Client: The target is a bacterial DUF2958 domain-containing protein.

Target sequence: MGSQEECEDPILHVKFFTPDGGWTWYVVEGEPLPDRDYLFYGYVIGAEPEWGNFTLSELQSVRGKFNLPVERELWFEPTPFSVIEKRGY

Starting binder: SRRRRIERIAAELREILKMEGEERLKRIVELGEKNGVSEETMQEIIKLYEKYSEEDPEEFVKRAAELIAQ

Folding the sequences together gives this model.
């Protein structure tokens, strides 16, 4: 029972995606910024998957092929990162 | 015929609505792209999706299929 646990299997709380652009953002945590913006930390899947920071305002500026905005996935439930990692990206 | 085309597109939309999550919207966008819809028409389809897909799925299917088939 006392295994050395991985300290890096955070819970993903929010998912954003482009319906017309092939990008996905998973949010681990965030904090408010001025002007009702937010700074998120999470996992970003675009050309390559990577951990990083991004803001709500940055997400709001993203548009894909049909000029569609980023959507928040309404059916997403809090999910450990390991579950997403195992889905084979 | 146009009516058959609308009916085939409606059937595809009904299958898409059985999915959950991001796959639904991505598949609707792909279906519109496959059928050559304009940016303006795609935006209208997404507005219909947001308004009707949960509350009146058949109204969404009917109106979106007509837009995609035009």
């Amino acid at each position: 029972m006392g295994s050395q646990e991985e300290c890096e299997d955070p819970i993903l709380h929010v998912k954003f995606f482009t319906p017309d652009g092939g990008w996905t953002w998973y949010v681990v945590e965030g904090e408010p910024l001025p002007d009702r913006d937010y700074l998120f930390y999470g996992y970003v899947i675009g050309a390559e998957p990577e951990w990083g920071n991004f803001t709500l305002s940055e997400l709001q500026s993203v548009r894909g092929k049909f000029n569609l905005p980023v959507e928040r996935e309404l059916w997403f439930e809090p999910t450990p990162f390991s579950v997403i990692e195992k889905r084979g990206y | 015929s146009r009516r058959r085309r609308i009916e085939r597109i409606a059937a595809e939309l009904r299958e898409i609505l059985k999915m959950e999550g991001e796959e639904r919207l991505k598949r609707i966008v792909e279906l519109g792209e496959k059928n050559g819809v304009s940016e303006e028409t795609m935006q209208e389809i997404i507005k219909l999706y947001e308004k009707y897909s949960e509350e009146d799925p058949e109204e969404f299917v009917k109106r979106a299929a007509e837009l995609i088939a035009q």

Consultant: All structures and binding outcomes here are computed predictions, not measurements.

Client: What does E20R do? In the starting binder, E20 sits in a loop and makes no lasting contact with the target.

Consultant: It is predicted to impair binding. The variant has no reliable placement on the target, so contacts cannot explain why. The starting design remains the parent, the best so far, on which the next change is made.

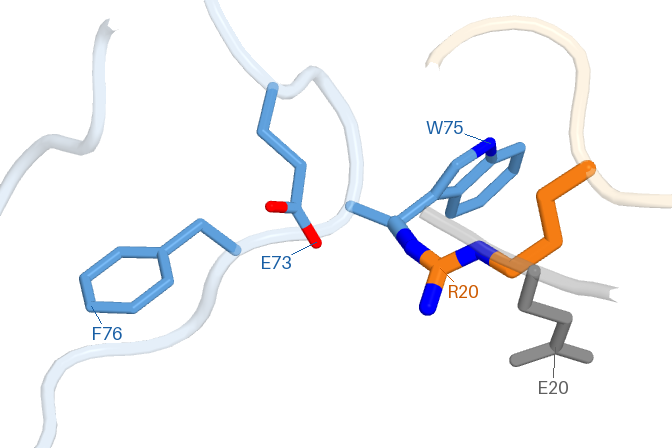
E20R near target E73, W75 and F76, with the old side chain gray, the new one orange and target residues blue. Here and below, any dashes link polar atoms that lie close in one sampled model; the discussion ignores those that don't recur across predictions.

Client: And E39F? Binder E39, in helix 3, rests against target F66 and N67 and hydrogen-bonds to N67.

Consultant: Predicted affinity falls sharply, and the binding arrangement becomes uncertain. Phenylalanine's side chain cannot make that hydrogen bond, and its ring may be too bulky here.

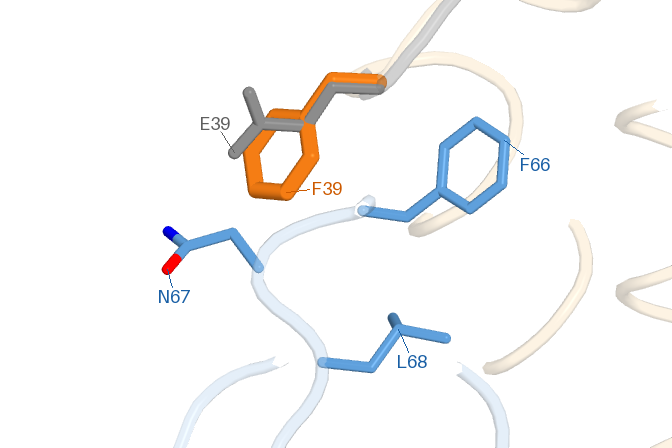
E39F overlaid on the parent's pose, with target F66, N67 and L68.

Client: In helix 2, binder E33 lies against target K65 and F66, forming a salt bridge with the lysine. How does E33Y fare?

Consultant: It is predicted to be strongly deleterious, with no dependable pose. Tyrosine lacks the negative charge, so losing the salt bridge is a likely cause.

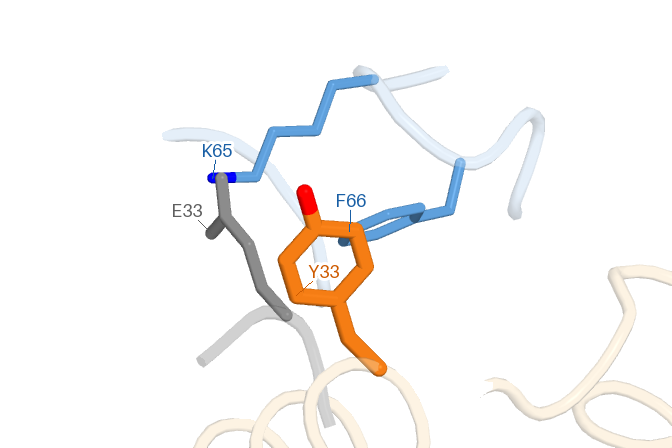
E33Y beside target K65 and F66.

Client: What about K26G, where the binder's helix 2 meets target F17?

Consultant: That variant underperforms badly in silico and finds no clear placement. Glycine removes the side chain that lay against the ring, and its flexibility may also weaken the helix.

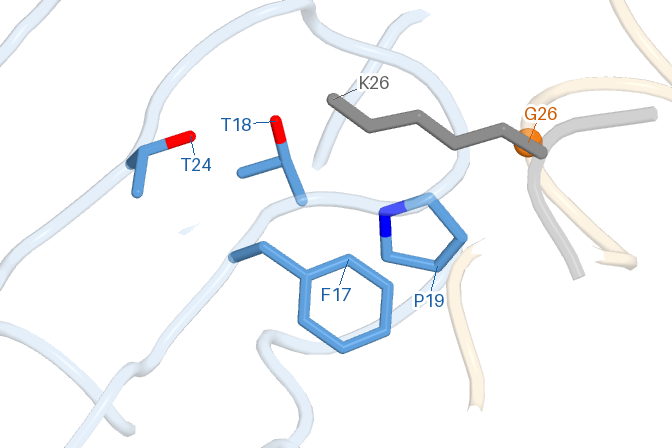
K26G with target F17, T18, P19 and T24.

Client: Binder Q43, in helix 3, only grazes target F66, N67 and L68. What happens with Q43E?

Consultant: The predicted effect is negative, and the docking is uncertain. Glutamate has a similar shape but adds charge and cannot donate a side-chain hydrogen bond, either of which might suit this target loop poorly.

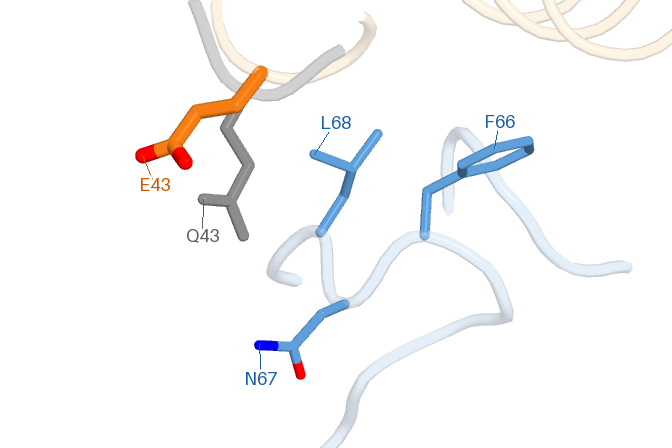
Q43E alongside target F66, N67 and L68.

Client: Back at binder E39, which contacts target F66 and N67, what does E39P give?

Consultant: A large drop in predicted affinity, without a trustworthy pose. Proline gives up the hydrogen bond to target N67 and may distort the backbone of helix 3.

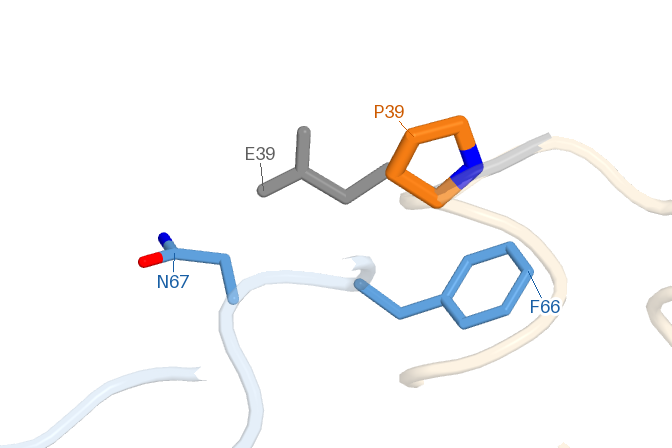
E39P superimposed on the parent's pose, with target F66 and N67.

Client: And E39D, at that same contact with target F66 and N67?

Consultant: It is predicted to impair binding severely, again leaving the placement unresolved. Aspartate keeps the charge but is one carbon shorter, which suggests that reach matters and charge alone is insufficient. It is also less favorable in helices.

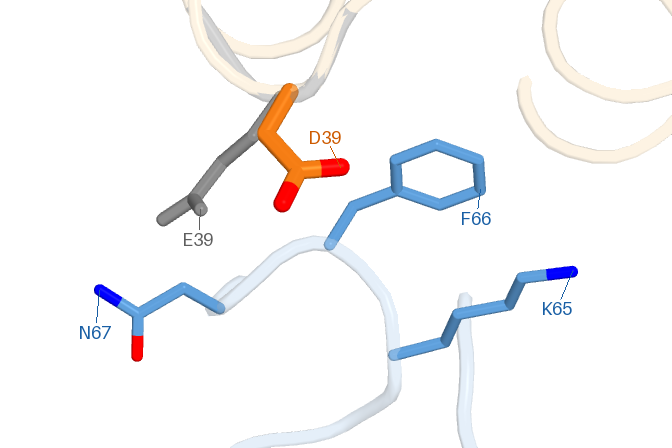
E39D laid onto the parent's pose, with target K65, F66 and N67.

Client: Binder Y49, in helix 3, has no consistent target contact. What is the effect of Y49M?

Consultant: Predicted affinity rises greatly, and this variant becomes the parent. M49 has no consistent contact either, but binder E50 no longer sits close to the like-charged target E71. Eased repulsion or altered helix packing might contribute, though direct contacts at position 49 do not explain the gain.

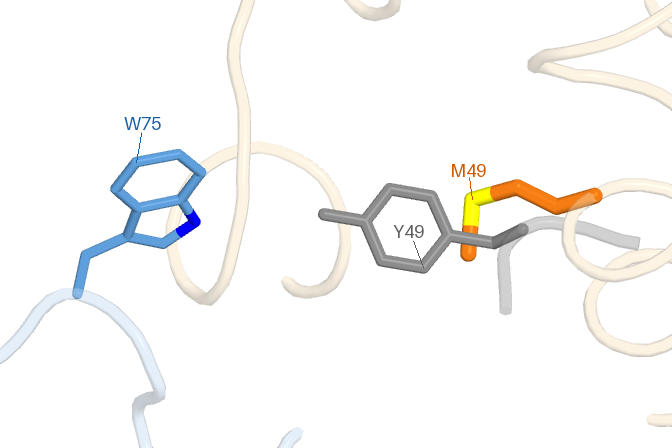
Y49M shown with target W75.

Client: In this parent, binder E39 touches target F66 and N67 without the hydrogen bond. How about E39A?

Consultant: It is predicted to be deleterious. Alanine still meets target F66 but loses N67, probably because it is too short to span both.

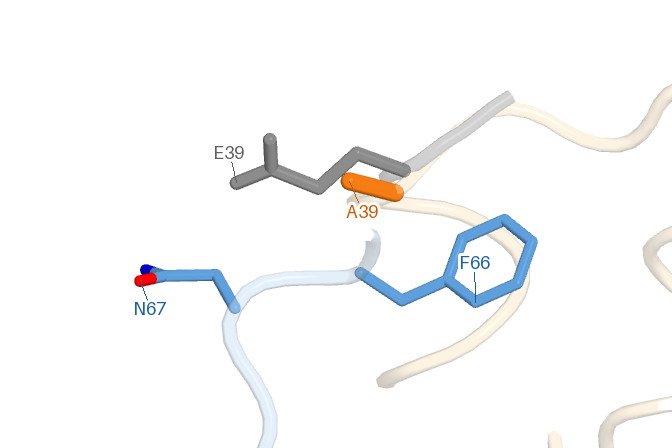
E39A next to target F66 and N67.

Client: The binder's loop residue E20 now leans on target W75. What does E20R do in this setting?

Consultant: It is predicted to improve binding, and it joins Y49M in the parent. Arginine also lies against target W75, where its flat, positive end may suit the aromatic ring better than a carboxylate does. The same change underperforms in the starting design, so its value appears to depend on the rest of the binder.

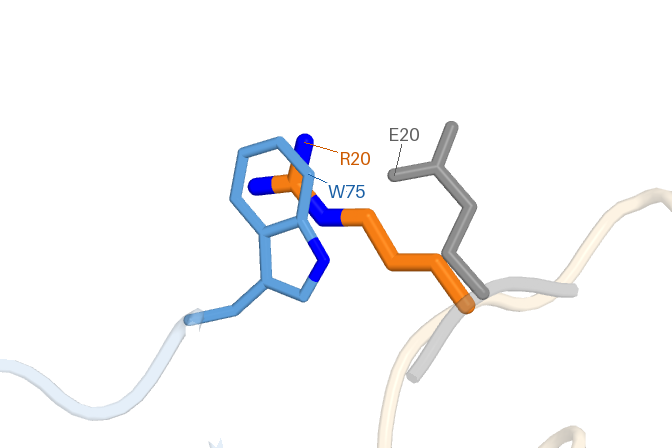
E20R beside target W75.

Client: Binder E39 again hydrogen-bonds to target N67 while touching both it and F66. What about E39Q?

Consultant: The change is predicted to be neutral, and the parent keeps E39. Glutamine retains the packing without the hydrogen bond. That suggests length and shape count for more here than the charge or that bond.

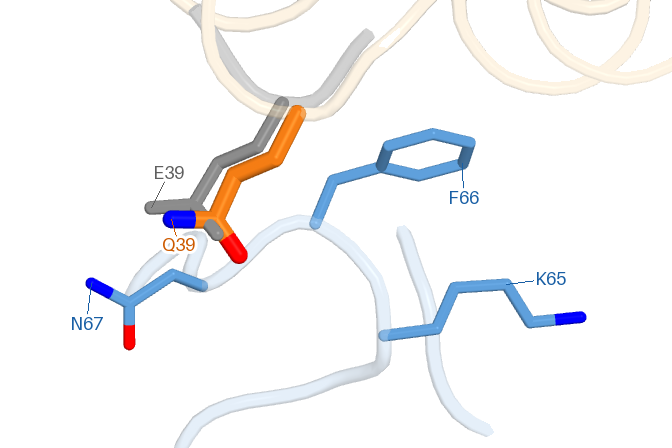
E39Q with target K65, F66 and N67.

Client: What follows from M42S? This helix 3 methionine sits against target F66.

Consultant: The predicted effect is strongly negative, and no reliable complex emerges. Small, polar serine probably cannot replace the hydrophobic cover that methionine gives the ring.

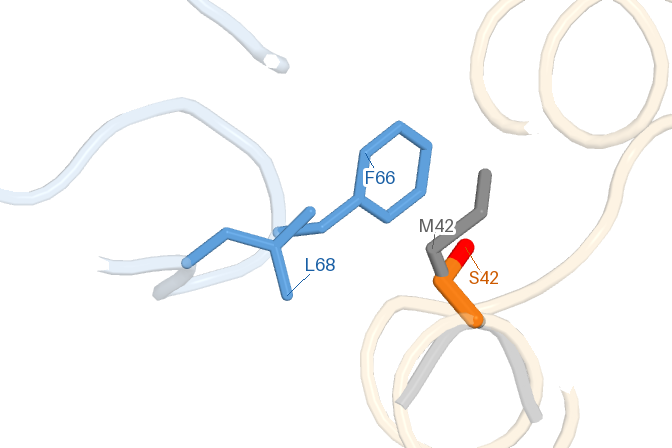
M42S overlaid on the parent's pose, with target F66 and L68.

Client: Binder R20 rests on target W75. How does R20P compare?

Consultant: It underperforms the parent in silico. Proline keeps no steady contact with the target, perhaps because it lacks reach or reshapes the loop.

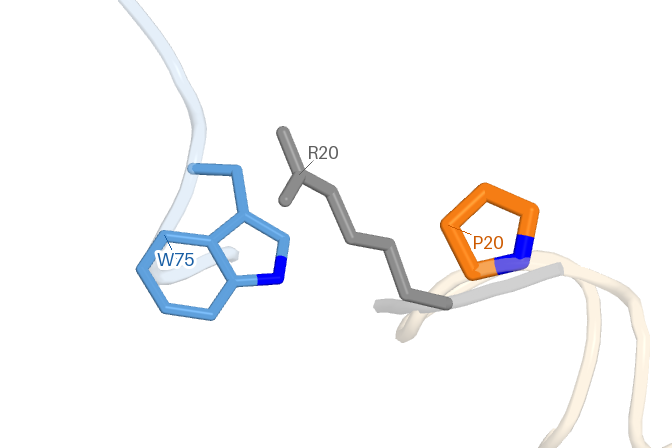
R20P shown with target W75.

Client: And R20N, at the same contact with target W75?

Consultant: Predicted affinity falls. Asparagine still touches the tryptophan, so contact alone seems insufficient. Its shorter length or missing charge could be responsible.

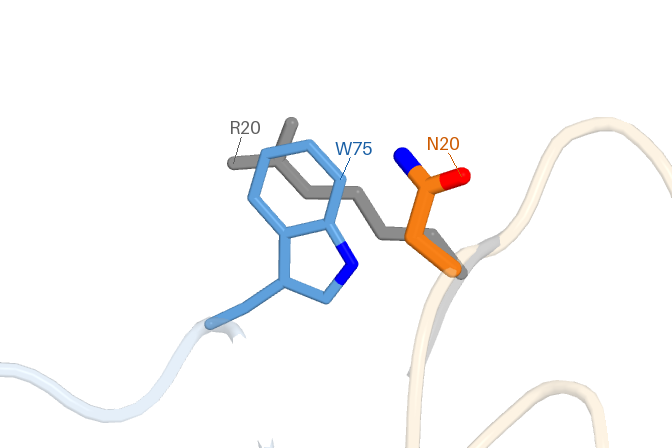
R20N near target W75.

Client: What if R20Q replaces the arginine lying on target W75?

Consultant: That is predicted to be deleterious too, although the contact persists. Glutamine is longer than asparagine yet still falls short of arginine, consistent with a cation–π attraction between arginine and the ring.

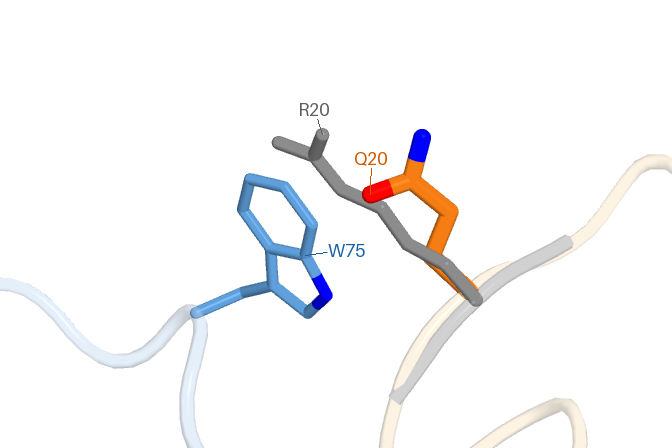
R20Q next to target W75.

Client: In helix 2, binder K26 now only brushes target F17, T18 and P19. What does K26D do?

Consultant: Predicted affinity drops steeply, and the pose is uncertain. Such light contacts do not readily explain it. Aspartate and glycine both lack lysine's long carbon chain and form helices less readily, so helix stability may be involved.

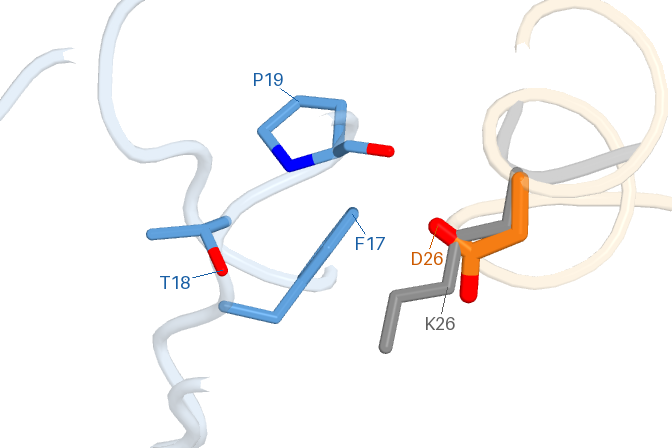
K26D placed on the parent's pose, with target F17, T18 and P19.

Client: How about V37L, in a binder loop that makes glancing contact with target F66?

Consultant: Predicted binding is essentially unchanged, so V37 stays. Leucine also just skims the ring, and its extra carbon apparently adds little useful packing.

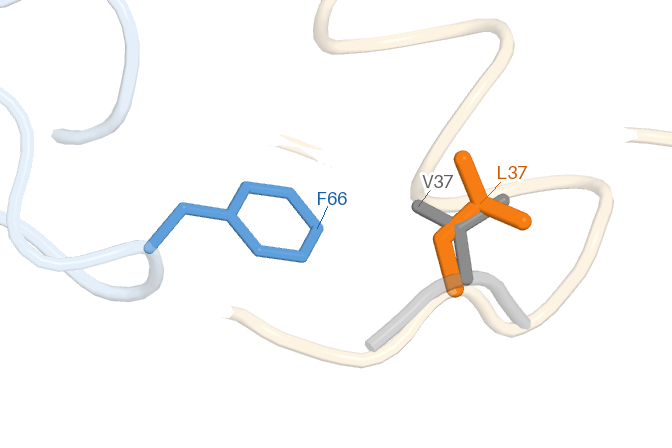
V37L beside target F66.

Client: Binder M49, in helix 3, still has no lasting target contact. What does M49R give?

Consultant: It is predicted to be beneficial and is carried forward. Arginine forms a salt bridge with target E71, which neither tyrosine nor methionine can offer. That charge pairing is the likely source of the gain.

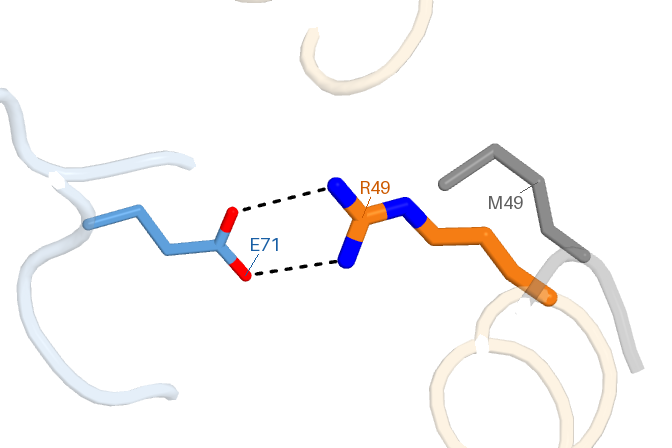
M49R with target E71.

Client: Which design is best overall?

Consultant: The one carrying E20R and Y49R relative to the start, the latter reached through methionine. It far outperforms the starting design in silico, and its interface is predicted with confidence.

Final binder: SRRRRIERIAAELREILKMRGEERLKRIVELGEKNGVSEETMQEIIKLREKYSEEDPEEFVKRAAELIAQ

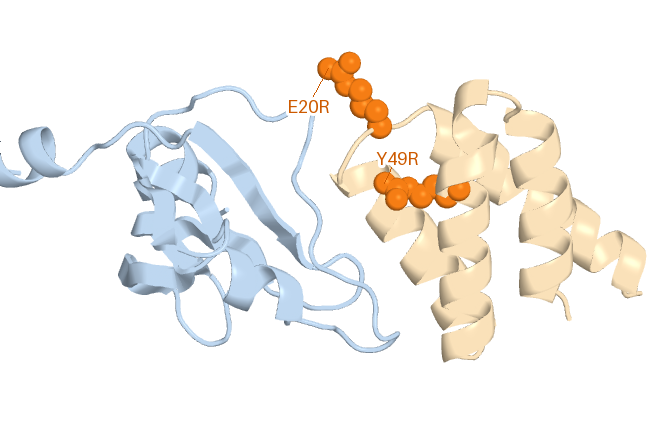
The final complex, with the target pale blue, the binder pale orange and the changed side chains R20 and R49 as orange spheres.

Client: So what does this target want from a binder?

Consultant: The predictions favor a hydrophobic center with charged partners around it. Binder L25 and V29 cover target P19, V29 and M42 meet target F66, and I46 lies on target L68. Of these, only M42 is probed by a change, and serine is strongly disfavored there.

Around that center, they favor arginine at binder position 20 against target W75, arginine at 49 paired with target E71, and glutamate at 33 paired with target K65. Binder E22 also forms a salt bridge with target K15, though no variant tests it. Binder position 39 suits glutamate or glutamine, long and flexible enough to meet target F66 and N67. Glutamine is preferred over glutamate at 43, where it hydrogen-bonds to the backbone of those same target residues in the final model. Lysine is favored at 26, ending up against target P19.

The predictions argue against glycine or aspartate at binder position 26, tyrosine at 33, short, rigid or aromatic residues at 39, and proline or neutral amides at 20. Like charges remain close in the final model, binder E22 by target E73 and binder E50 once more by target E71, and whether replacing those binder glutamates would improve predicted binding is untested.